The target was a peptidoglycan endopeptidase from Sphingomonas, possibly a single domain of it. Its site was a helical surface rich in alanine, bordered by charged side chains and loops.

Target sequence: MTTFATGPRPPPGKEEECIAAARAAIGVRFRVHGRSPDFGLDCVGLAALAARAAGFAGEIPGNYALRGGDAATLVARFDASGLVRCPSVPGAIALFETGPAQFHLAVLVPGGIVHADAMLRRVVERPGDAPWPTLGCWCVRGE

Starting nanobody: EVQLVESGGGVVQPGGSLRLSCVASRIIFSLIALAWYRQTPGNQRDWLATITRGGRTYYADSVKGRFTVSRDNAKNTVYLQMNSLRPEDTALYYCRDIFRLYWGQGTLVTVSS

Numbering ran sequentially along each chain, without an antibody scheme. All structures and binding effects were computed and would need confirming by experiment.

Initially, the nanobody's framework Y37 and W47 met target E17, while CDR2 rested on target R23 and A24. CDR3 supplied hydrophobic packing and salt bridges. Each nanobody mutant was made from, and compared with, the best design so far, called the reference.

For I28T/A33V/I98F, the computation gave tighter binding. In CDR3, I98 had only grazed target A21, whereas F98 covered A20, A21 and A53, plausibly because small alanines leave room for a broad ring. In CDR1, position 28 remained without steady contact and position 33 still just brushed target A24. The pose also shifted, parting binder Y37 from target E17, so credit could not be assigned singly. This mutant became the reference.

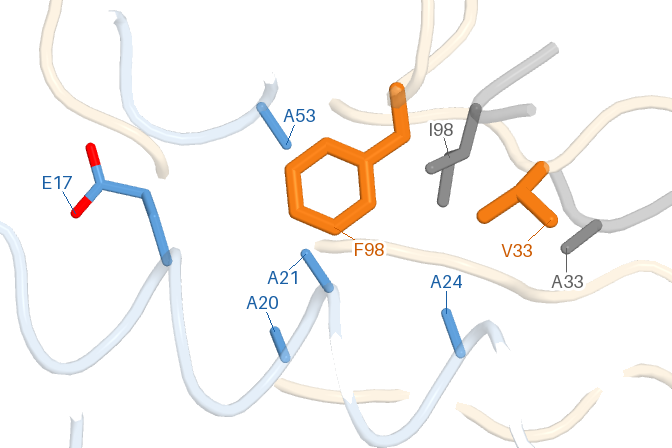
I98F and A33V near target A20, A21, A24 and A53, with old side chains gray, new ones orange and target residues blue. In every panel, a dashed line is a polar contact in that particular model; the text goes by what most predictions agree on, which may be fewer bonds.

If tested, F98L/F99Y would be expected to fall far behind the reference. No reliable pose emerged. Binder F99 had lain against target A21, A24, P37 and L49, a nonpolar patch that might accommodate a hydroxyl poorly, while leucine at 98 offered less surface than the ring.

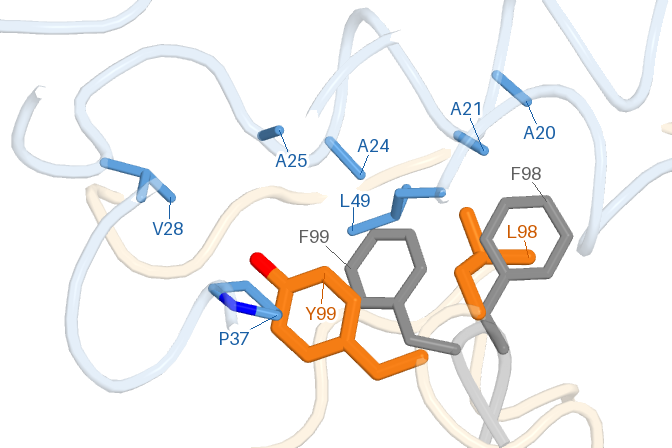
F99Y and F98L near target A21, A24, P37 and L49.

Y58L/R96F was likely a much looser binder, and could not be placed with confidence. Y58 in CDR2 had packed against target A20 and R23, and R96 in CDR3 had hydrogen-bonded to the backbone of target A53. A phenylalanine side chain cannot donate that bond.

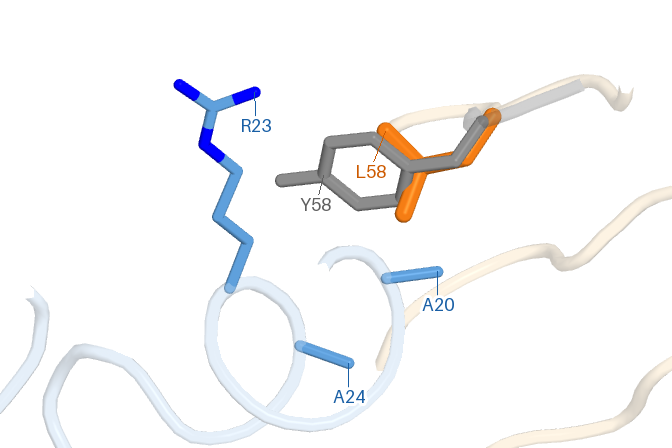
Y58L, overlaid on the reference pose, near target A20, R23 and A24.

Computed binding for Y58G/R96Q/R100K was far weaker, with no dependable pose. Glycine removed the ring lying against target R23, and glutamine shortened the donor to target A53. Lysine kept the charge with which binder R100 had paired with target D38, though not its forked geometry.

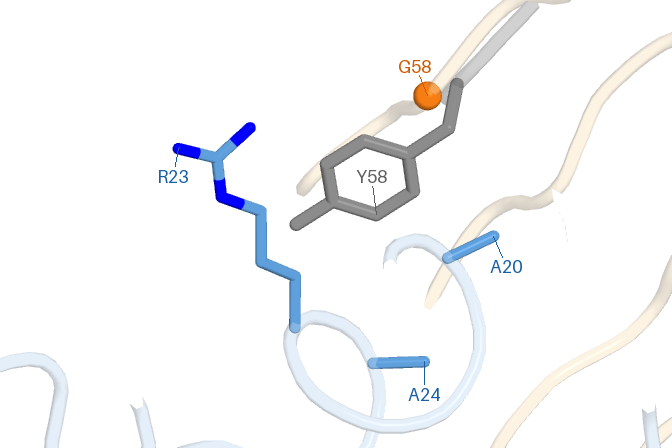
Y58G near target A20, R23 and A24.

In an assay, Y58R/F98L should trail the reference badly. Its placement was uncertain. Both replaced rings had covered target A20, and the new arginine might also have been repelled by target R23.

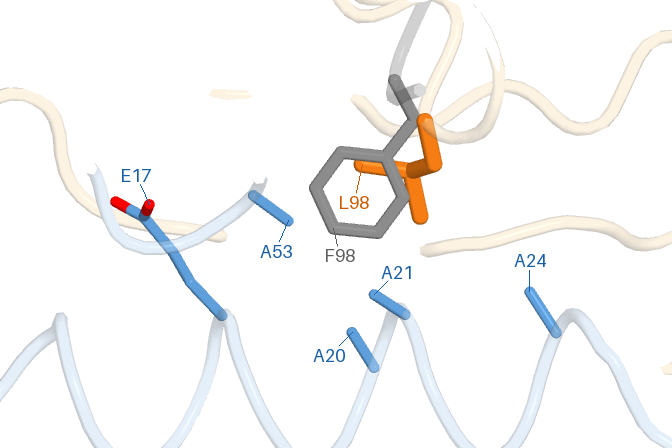
F98L near target A20, A21 and A53.

V33W/L101Y probably bound far more loosely, as modelled, and found no convincing pose. Binder V33 had skimmed target A24, and L101 in CDR3 had packed against target R52. Either larger ring might have crowded the interface.

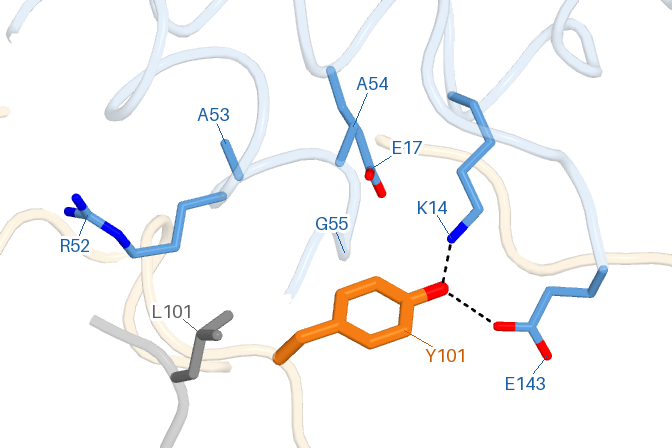
L101Y near target E17, R52 and A53.

The calculation for T52M/Y58R indicated much weaker binding and left the pose unresolved. T52 in CDR2 had sat against target A24, where methionine might have been too long, and position 58 again traded its ring for a positive charge.

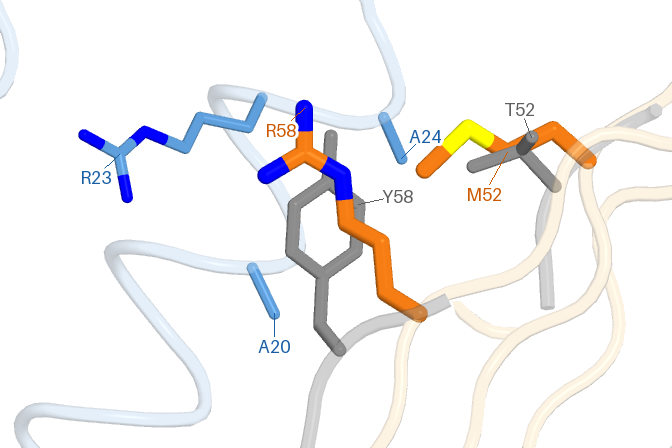
Y58R and T52M near target A20, R23 and A24.

Put to the test, R53G/R96M/F99L would be predicted to finish far behind. No trustworthy complex was obtained. Binder R53 had made no steady contact, so the likelier causes were removal of the donor to target A53 and a smaller side chain over target P37 and L49.

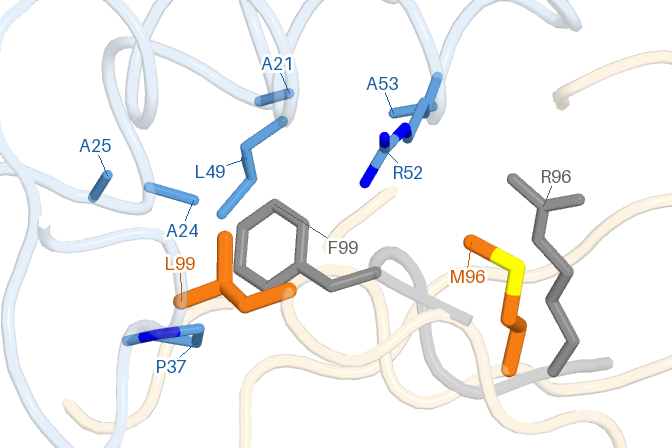
F99L and R96M near target P37, L49 and A53.

T52Q/F98L was also likely to be much looser, with no settled orientation. Glutamine brought a longer polar group to the position facing target A24, and leucine reduced the surface available to the target's alanines. F98L had now recurred in several poor mutants, though never alone.

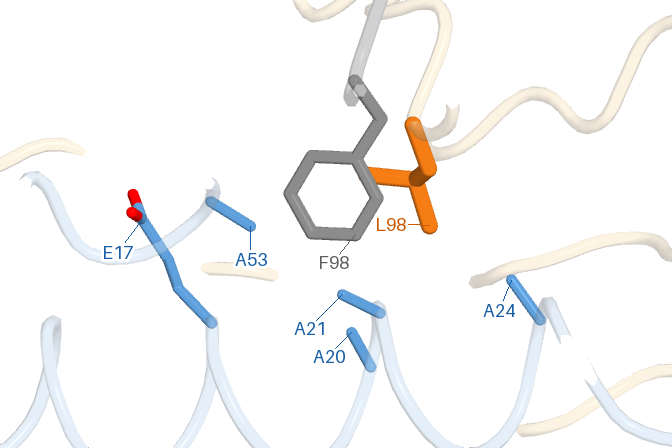
F98L near target E17, A20, A21 and A53.

For Y58R/F99G, predicted binding dropped sharply and no pose was credible. Glycine left no side chain to cover target A21, A24, P37 and L49, and probably made CDR3 more flexible. The ring that had met target R23 was gone too.

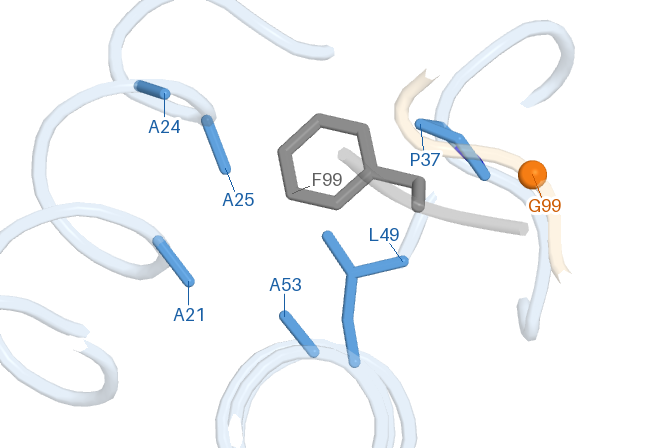
F99G, overlaid on the reference pose, near target A21, A24, P37 and L49.

At the bench, R56V/F98S would be expected to lag far behind the reference. It could not be positioned reliably. R56 in CDR2 had lacked steady contact, which pointed toward serine at 98, a small polar substitute for the ring on target A20, A21 and A53.

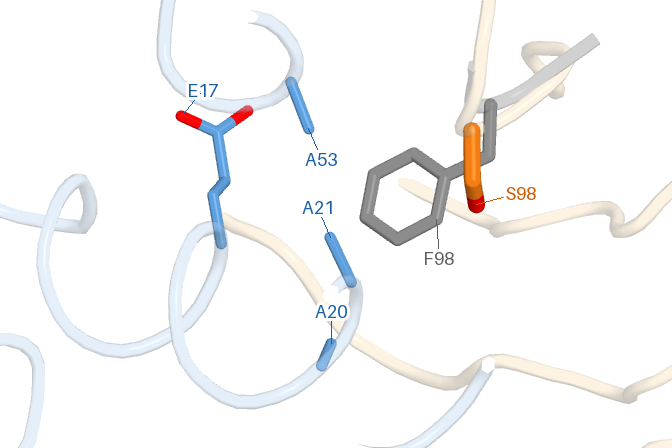
F98S near target A20, A21 and A53.

Y58W/F99V emerged as a probable much looser binder, its pose in doubt. Tryptophan kept an aromatic face for target A20 and R23 but added bulk, while valine was perhaps too short to span target A21 to P37.

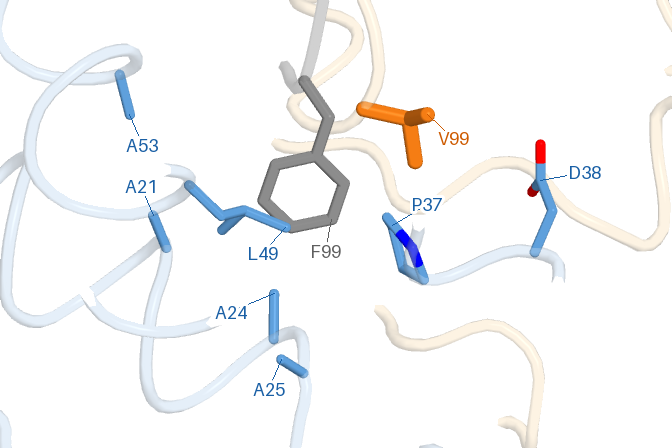
F99V near target A21, A24, P37 and L49.

Computation gave R56D/R96Q weaker binding, though it retained a pose. Binder Q96 no longer reached the backbone of target A53, and D56, like the arginine before it, made no steady contact. Binder F99 gained target A25, while Q44 left target G142. The missing hydrogen bond was a plausible cause, but the charge reversal at 56 could have contributed.

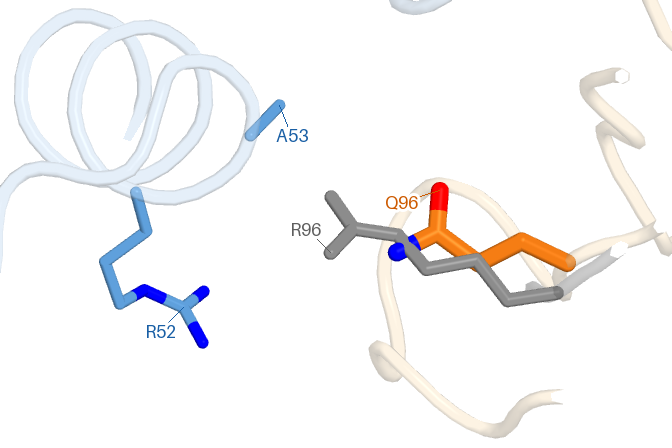
R96Q near target R52 and A53.

If measured, R53N/R56N should come out far ahead of the reference. Neither CDR2 position touched the target steadily before or after. Elsewhere, binder Y37 exchanged its hydrogen bond to the backbone of target A53 for bonding and packing with E17, binder F98 also reached E17, and Q44 left target G142. Removing positive charge near target R23 might have helped, but the contacts did not explain so large a gain. This mutant became the reference.

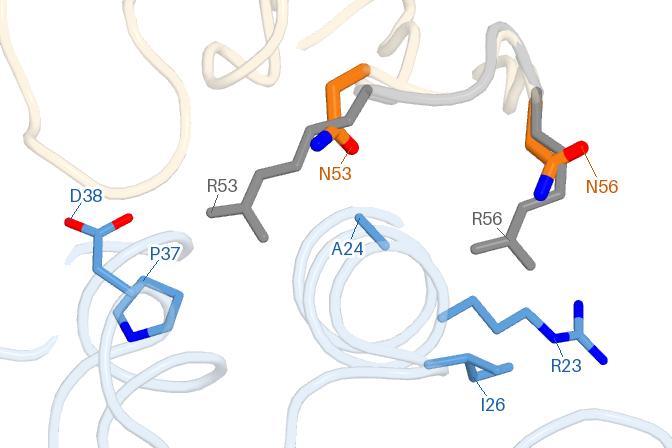
R56N and R53N near target R23, A24, P37 and D38.

F98R/F99D/R100D was likely far looser than the new reference and yielded no clear pose. Charges replaced both rings on the target's largely nonpolar patch, where shedding water would be costly. Aspartate at 100 also put a like charge in place of the salt-bridge partner of target D38.

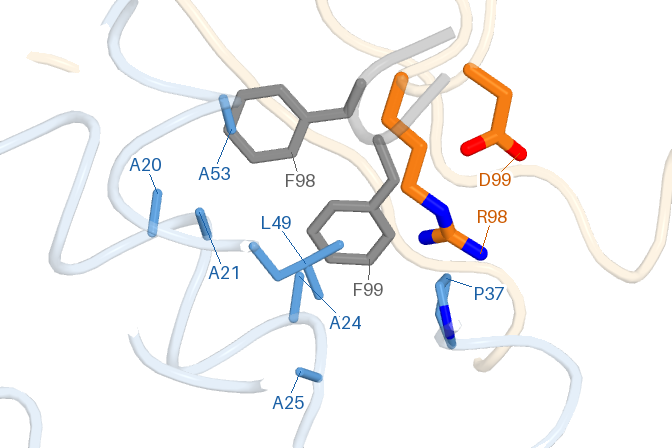
F98R and F99D, overlaid on the reference pose, near target A20, A21, P37 and L49.

Binding computed for T52I/F98L/L101K was much weaker, and the arrangement of the complex was unclear. Isoleucine enlarged the residue facing target A24, leucine again displaced the ring at 98, and lysine risked repulsion from target R52, against which binder L101 had packed.

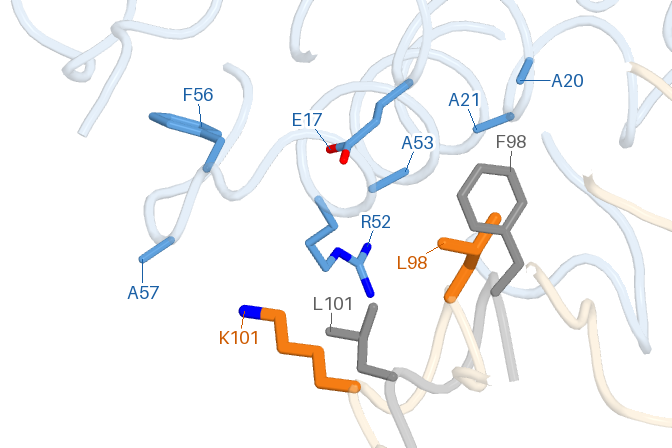
F98L and L101K near target A20, A21, R52 and A53.

In an experiment, T52S/R96K would be expected to surpass the reference. Binder S52 still packed against target A24, and K96 kept the hydrogen bond to the backbone of target A53, while binder D61 stopped packing against the similarly charged target E16. Slimmer side chains might have eased the fit, but the contacts gave no firm explanation. Both changes were kept.

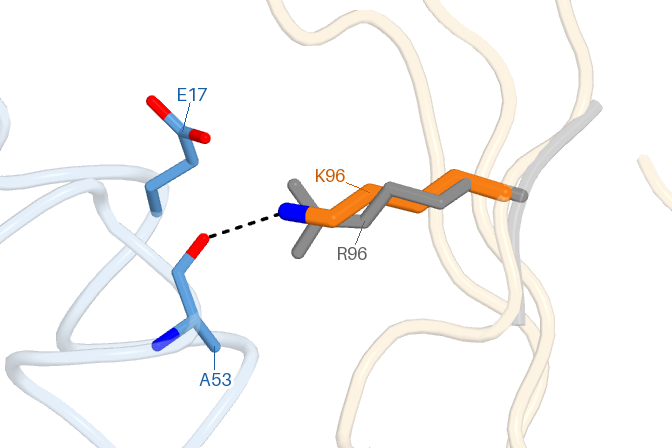
R96K near target E17 and A53.

The best design thus combined I28T/A33V/T52S/R53N/R56N/R96K/I98F. It had a confidently modelled interface and was predicted to bind far better than the starting nanobody.

Final nanobody: EVQLVESGGGVVQPGGSLRLSCVASRITFSLIVLAWYRQTPGNQRDWLATISNGGNTYYADSVKGRFTVSRDNAKNTVYLQMNSLRPEDTALYYCKDFFRLYWGQGTLVTVSS

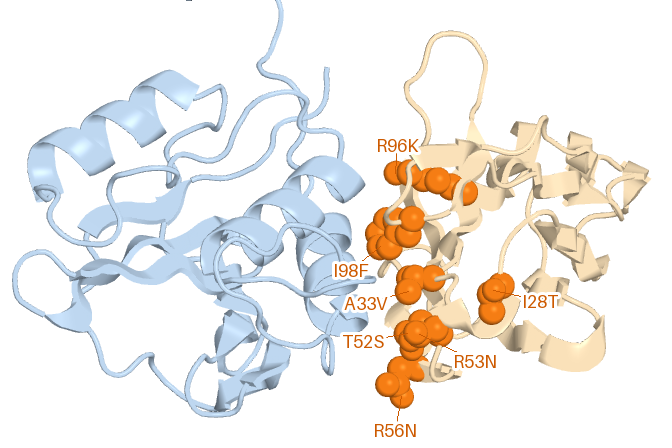
The final complex, with the target pale blue, the binder pale orange and side chains differing from the start as orange spheres.

For this target, the predictions favored aromatic cover of the alanine-rich surface: binder F98 over target A20, A21 and A53, F99 over A21, A24, A25, P37 and L49, and Y58 against A20, R23 and A24, with a hydrogen bond to the R23 backbone. Around these, they favored a small residue at binder 52, a long positive donor at 96 for the target A53 backbone, and neutral asparagines at 53 and 56. Binder R100 paired with target D38 and L101 packed against target R52, while the unvaried framework residues Y37 and W47 met target E17.

The predictions argued against replacing the rings at binder 58, 98 or 99, enlarging 52, removing the positive donor at 96, or placing like charges opposite target R23, D38 and R52. Because every mutant combined changes, these preferences remained inferences about individual positions.